# A nanobody against a Rhodococcus LGFP repeat-containing protein

The nanobody covered a surface of helix, loop and strand residues on an LGFP repeat-containing protein from Rhodococcus. This patch mixed leucines, a proline and a tyrosine with small residues and exposed backbone. All structures and binding effects here were predicted by computation, not measured in a laboratory.

Target sequence: MAGAQPATSVAAGCRSYWPSPYPVCDDLKDLYTSLGGPAGPLGLPTSAQQPYGVDGLRQTFTGGAIVWTPATGAYLE

Starting nanobody: QVQLVESGGGLVQAGGSLKVSCAASGRTISALTTAWFRQAPGKEREFVSGIDIDGNTYYADSVKGRFTISRDNTKNTVSLQMDSLKPEDTAVYYCAAVPGRIRDIRDEKWYFYWGQGTQVTVSS

Here is the predicted structure of the unmutated complex.
Amino acid sequence: MAGAQPATSVAAGCRSYWPSPYPVCDDLKDLYTSLGGPAGPLGLPTSAQQPYGVDGLRQTFTGGAIVWTPATGAYLE
Amino acid sequence: QVQLVESGGGLVQAGGSLKVSCAASGRTISALTTAWFRQAPGKEREFVSGIDIDGNTYYADSVKGRFTISRDNTKNTVSLQMDSLKPEDTAVYYCAAVPGRIRDIRDEKWYFYWGQGTQVTVSS
């Protein structure tokens, strides 16, 4: 079963994209999937979502990074 | 989410001028990288002009010196002033946008939000 499973979300609002171990969640996922997800220009996630600034999140991908804050919403860094 | 509505298309004689505008809702236009693409019948869609969140402007070689992109934060619009129009400028013009910065403003794959397009026809 190793490596054969389709990408799945194990938490509400999250999705995983094999072979990346890092799920993409919530508003970051919405922007990511809108750009074509792993087949799009960002490619696969290369980090977990991590704290950004006071109240935001940041996640890196092969092709760039997405930042989210409550004030701005998700955007490409 | 972001909605984009183009306006200002029409029929104009060669050598004339036309201004197309793109009204954004859902986000402040200053937070969006925005671009114009166009598609003529039987051709692939091509980049025309763009403006990034830092205010830098970009133009395809075929339109430099004739077209001017601008942003109006009060009206939440991006506009493209098209001067010295030629029949080869005839196309459907699409406004496209994405929040934040992108690596290649000319590559349509980086744009998620798209308007429905406005027809520009330049007669001989």

Numbering is sequential along each chain, not by an antibody scheme. Each trial made one replacement in the parent, the best nanobody up to that point.

## Trial 1: W110G

W110G removed a CDR3 side chain that rested against target P41, L42 and L76. The replacement was expected to weaken the complex and was dropped. The variant could not be placed reliably, but glycine presumably left this hydrophobic patch uncovered.

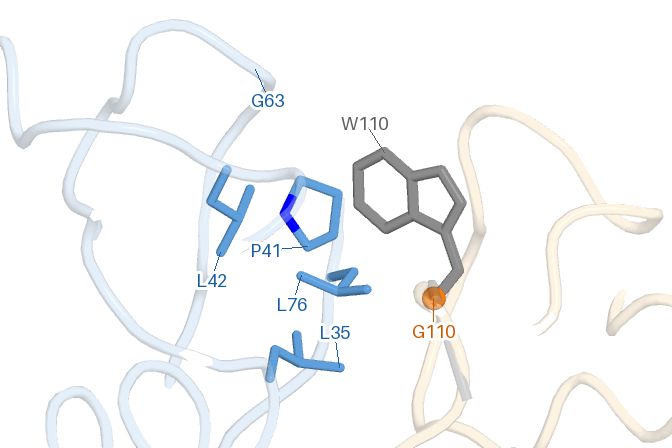
W110G overlaid on the parent's pose, with the old side chain gray, the new residue orange and target residues, including P41, L42 and L76, blue. Dashes in these pictures mark polar contacts in a single prediction; the text counts only contacts that most of the models share.

## Trial 2: G100T

G100T added a branched side chain where CDR3 grazed target Y75 and L76. The variant was predicted to bind worse, so glycine stayed. Its pose was uncertain; threonine may have needed more room or a different backbone shape.

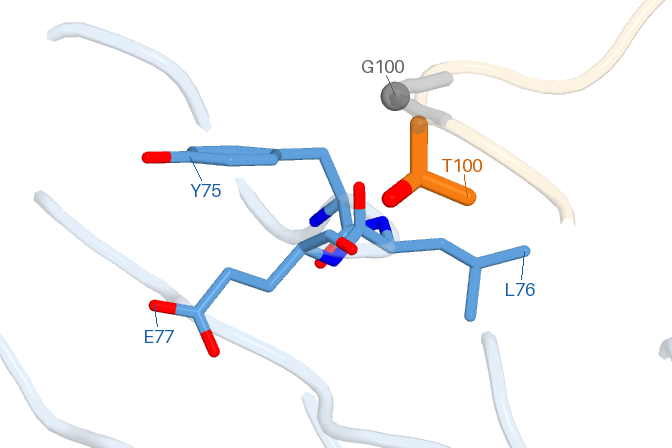
G100T overlaid on the parent's pose, near target Y75, L76 and E77.

## Trial 3: R103G

R103G removed a CDR3 arginine that lay against target G63 and hydrogen-bonded to its backbone. Next to the parent, the variant bound worse in the prediction and was discarded. No dependable pose emerged, but glycine has no side chain to offer that bond, a plausible cause.

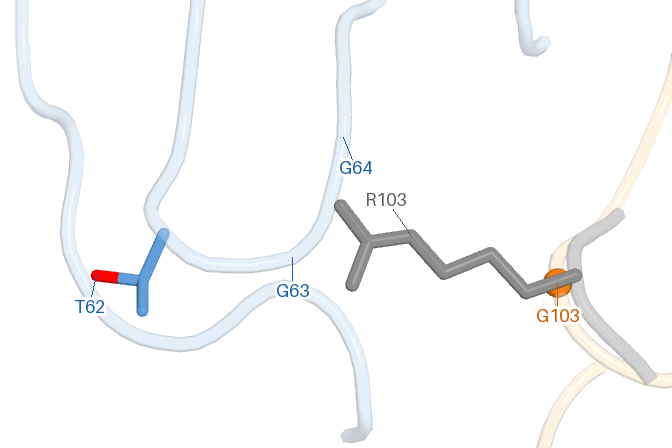
R103G overlaid on the parent's pose, near target T62, G63 and G64.

## Trial 4: R101M

R101M changed a CDR3 residue whose backbone hydrogen-bonded to that of target L76. The upshot was weaker predicted binding, and arginine stayed. The new contacts were unresolved. Methionine can make the same backbone bond, so that contact alone did not explain the loss.

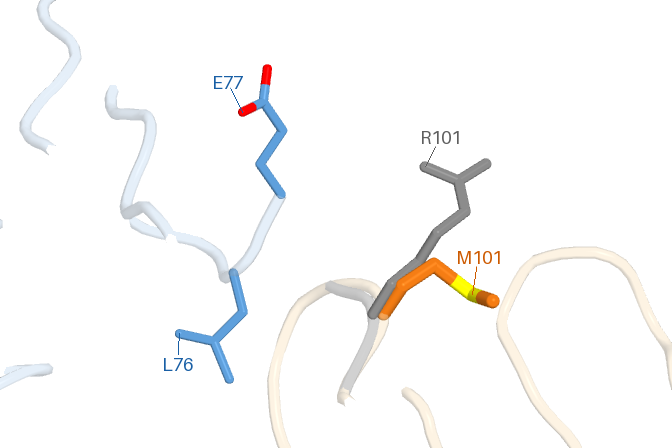
R101M overlaid on the parent's pose, near target L76 and E77.

## Trial 5: W110F

W110F put a smaller aromatic ring where tryptophan met target P41, L42 and L76. Predicted binding went down, and the parent stood. The variant's placement was unclear, but aromatic character alone seemed insufficient for this patch.

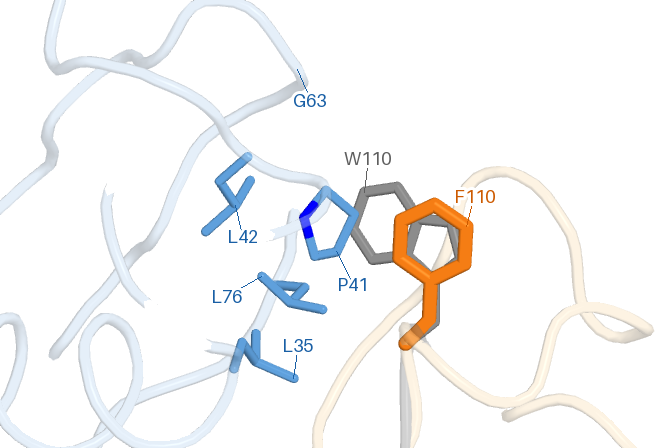
W110F overlaid on the parent's pose, near target P41, L42 and L76.

## Trial 6: K109R

K109R exchanged a CDR3 lysine that brushed target L35 and P41 for another positive residue. Relative to the parent, it was predicted to bind better and was carried forward.

R109 settled against target P41. Elsewhere, binder R27 gained a hydrogen bond to the backbone of target T72, and binder V98 came against target L76. The flat guanidinium group may have suited the proline ring, though the more distant gains could also have contributed.

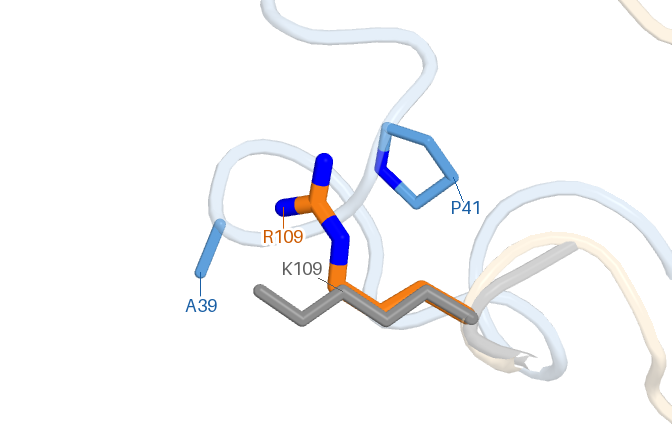
K109R beside target A39 and P41.

## Trial 7: G100L

G100L put a bulky hydrophobic residue in place of the glycine that skimmed target Y75 and L76. It was expected to weaken the complex greatly and was rejected. No reliable pose was found. As with threonine, the loop may have been unable to accommodate a side chain here.

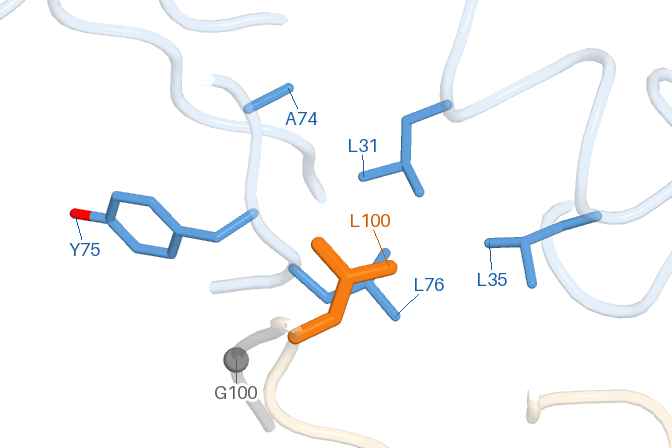
G100L overlaid on the parent's pose, near target L31, L35, Y75 and L76.

## Trial 8: W110F

W110F, now alongside R109, again shrank the ring covering target P41, L42 and L76. The variant was predicted to bind far worse, and tryptophan stayed. Its contacts could not be assigned, but both phenylalanine trials and the glycine trial suggested a need for the broad indole.

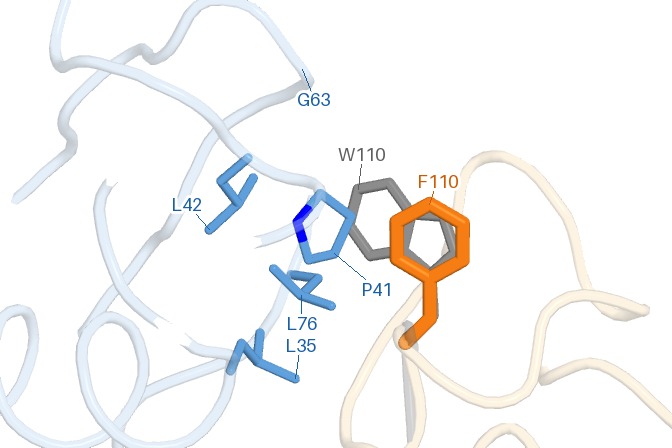
W110F overlaid on the R109 parent's pose, near target P41, L42 and L76.

## Trial 9: Y111R

Y111R introduced a charge where a CDR3 tyrosine lightly met target L35. Next to the parent, the variant had far weaker computed binding and was set aside. Its pose was unresolved. So slight a contact explained little, although a charge may have been unwelcome beside leucine.

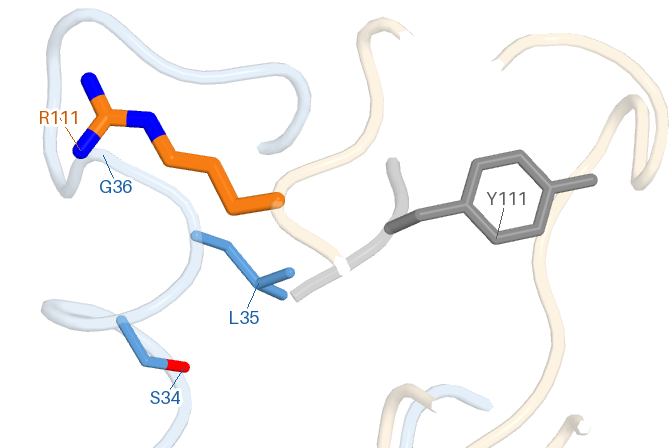
Y111R beside target S34, L35 and G36.

## Trial 10: R109Q

R109Q substituted a shorter, neutral amide for the arginine lying against target P41. The result was weaker predicted binding, so arginine remained. The new geometry was uncertain; glutamine perhaps lacked the reach to cover the proline.

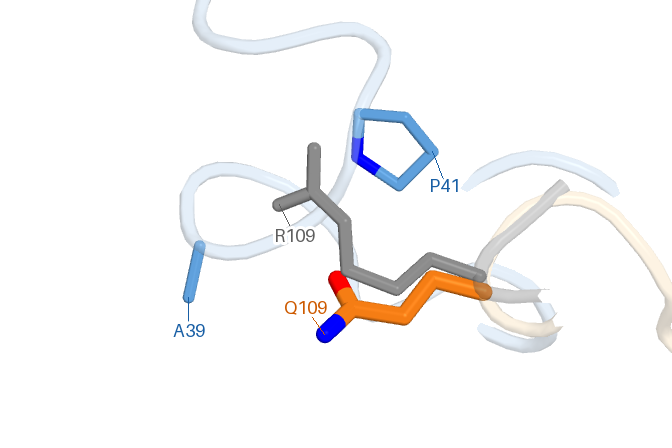
R109Q beside target A39 and P41.

## Trial 11: R27N

R27N shortened the CDR1 residue that hydrogen-bonded to the backbone of target T72 and A74. Predicted binding fell sharply, and the replacement was dropped. No trustworthy pose emerged. Asparagine can donate hydrogen bonds but was probably too short to reach these partners.

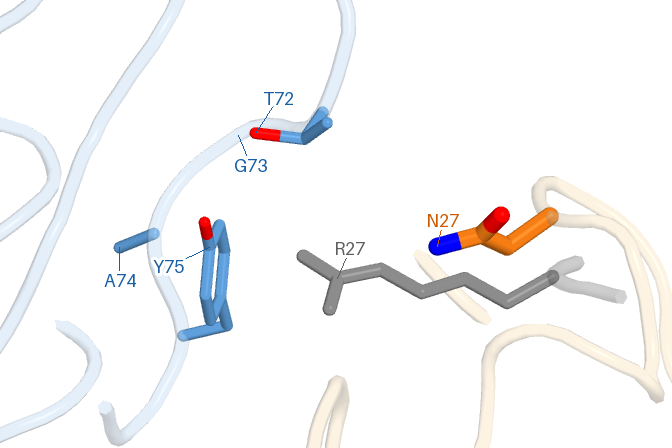
R27N beside target T72, G73, A74 and Y75.

## Trial 12: R101D

R101D reversed the charge of the residue paired with the backbone of target L76. Relative to the parent, it was predicted to bind far worse and was not kept. The variant could not be positioned with confidence, but repulsion from nearby target E77 was one possible cause.

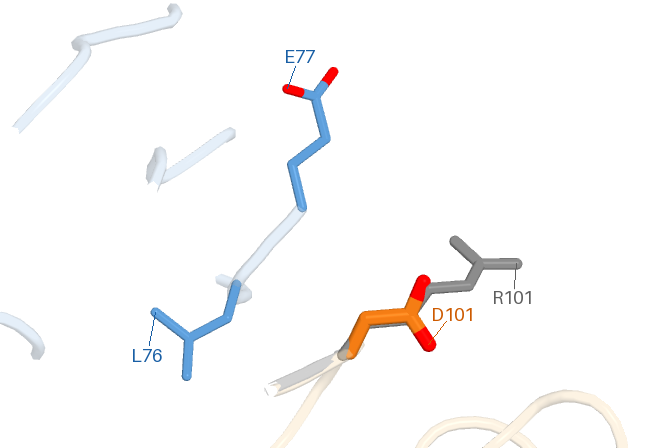
R101D overlaid on the parent's pose, near target L76 and E77.

## Trial 13: R101E

R101E placed a longer acid at the same backbone pairing with target L76. It was expected to weaken the complex, and arginine was retained. The contacts were again uncertain. Losses with both acids and with neutral methionine suggested that positive charge helped near target E77.

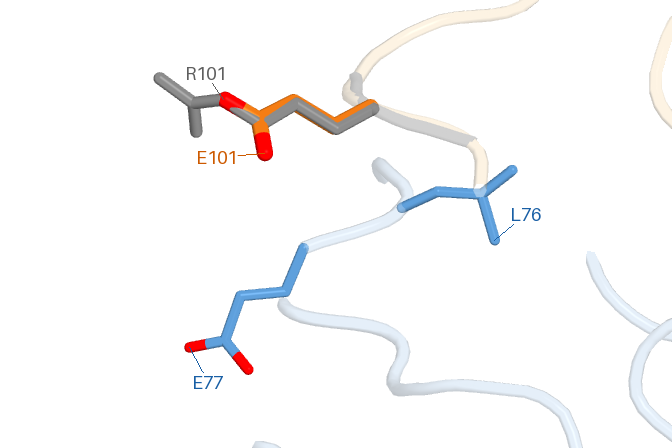
R101E beside target L76 and E77.

## Trial 14: R109M

R109M swapped the arginine against target P41 for a flexible hydrophobic residue. The variant was predicted to bind worse and was discarded. It lacked a reliable pose. Since lysine, glutamine and methionine all trailed arginine, the guanidinium group probably offered more than charge or nonpolar contact alone.

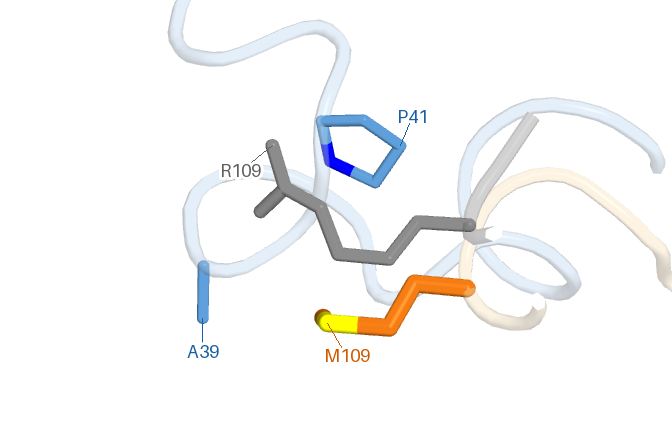
R109M beside target A39 and P41.

## Trial 15: I102P

I102P introduced proline where a CDR3 isoleucine only grazed target L76. Next to the parent, the variant bound far better in the prediction and became the new parent.

Proline touched target L76 just as lightly, so contacts did not explain the gain. Its ring restricts the backbone and may have held the loop in shape between binder R101 and R103, both of which hydrogen-bonded to the target.

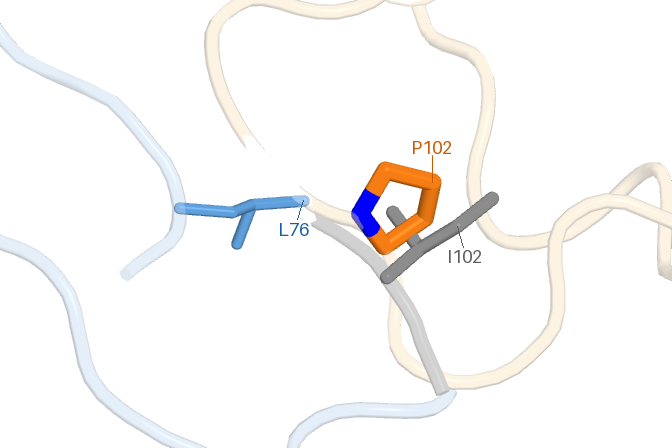
I102P beside target L76.

## Trial 16: F112A

F112A trimmed a CDR3 ring that leaned on target S34 down to a methyl group. The upshot was much stronger predicted binding, and the replacement was carried forward.

A112 fitted against both S34 and L35 of the target helix. The phenyl ring may have been too bulky to let the loop sit comfortably there.

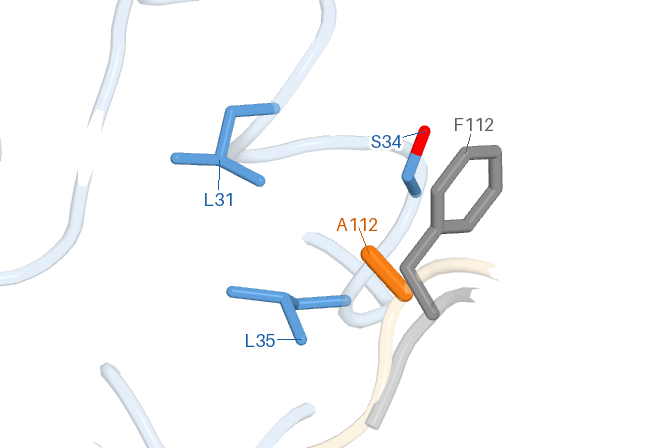
F112A beside target L31, S34 and L35.

## Trial 17: A112G

A112G removed the methyl group that met target S34 and L35. Predicted binding stayed about level, so alanine was kept. Glycine made only faint contact with those residues, while binder Y113 came against target S34, possibly compensating. Small size seemed to matter more than the methyl itself.

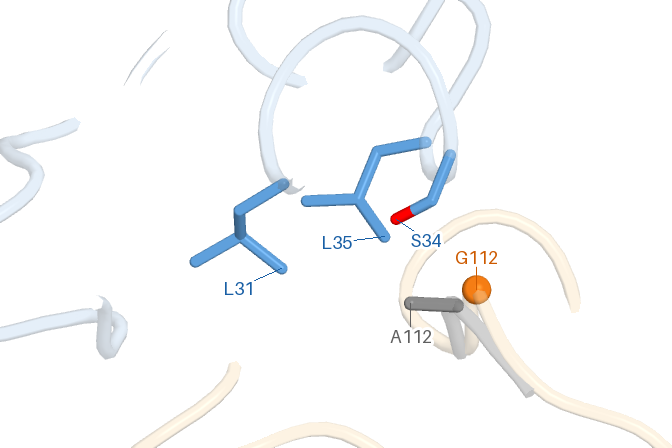
A112G beside target L31, S34 and L35.

## Trial 18: Y111L

Y111L put an aliphatic side chain in place of the tyrosine that brushed target L35. Relative to the parent, it was predicted to bind about the same, and tyrosine stayed. Leucine made similarly slight contact. Given the arginine result, the position appeared to prefer an uncharged, largely hydrophobic residue without needing a ring.

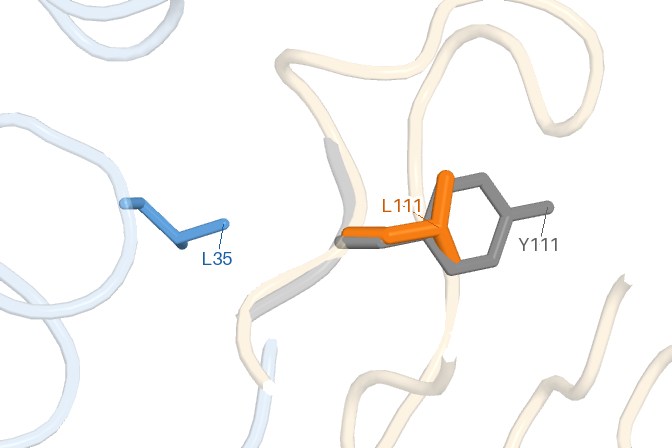
Y111L beside target L35.

## Trial 19: G100T

G100T, now alongside P102, R109 and A112, again replaced the glycine skimming target Y75 and L76. It was expected to weaken the complex greatly and was rejected.

Threonine pressed against target Y75 and hydrogen-bonded to the backbone of target L76. However, binder R101 lost its backbone bond with L76, and binder R27 lost its bond to target T72. The new contacts apparently came at the cost of a better existing arrangement.

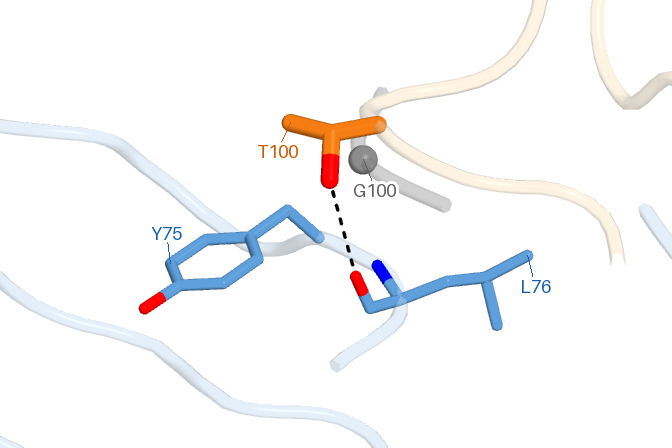
G100T beside target Y75 and L76.

## The design with I102P, K109R and F112A

The best design carried these three replacements. It was predicted to bind far better than the starting nanobody, and its interface was modelled with confidence.

Final sequence: QVQLVESGGGLVQAGGSLKVSCAASGRTISALTTAWFRQAPGKEREFVSGIDIDGNTYYADSVKGRFTISRDNTKNTVSLQMDSLKPEDTAVYYCAAVPGRPRDIRDERWYAYWGQGTQVTVSS

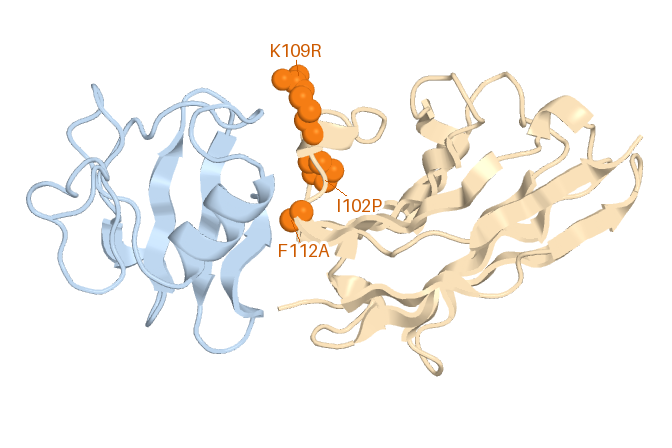
The final complex, with the target pale blue, the binder pale orange and the I102P, K109R and F112A side chains as orange spheres.

## What this target wants from a binder

The predictions favored hydrogen bonds to exposed target backbone. Long arginine side chains suited binder position 27, which reached target T72 and A74, and position 103, which reached target G63. Binder P99 and R101 paired backbone to backbone with target L76, and arginine at 101 outperformed methionine and both acids.

They also favored covering the hydrophobic surface, with binder W110 across target P41, L42 and L76, and binder R109 against P41. Binder V98 met target L76 and binder P99 met target L31 and Y75, though neither was varied. Around these contacts, the preferred CDR3 had glycine at 100, proline at 102, tyrosine or leucine at 111, and alanine or glycine at 112.

The predictions argued against adding a side chain at 100, shrinking W110, replacing the interface arginines, putting arginine at 111 or keeping a bulky ring at 112.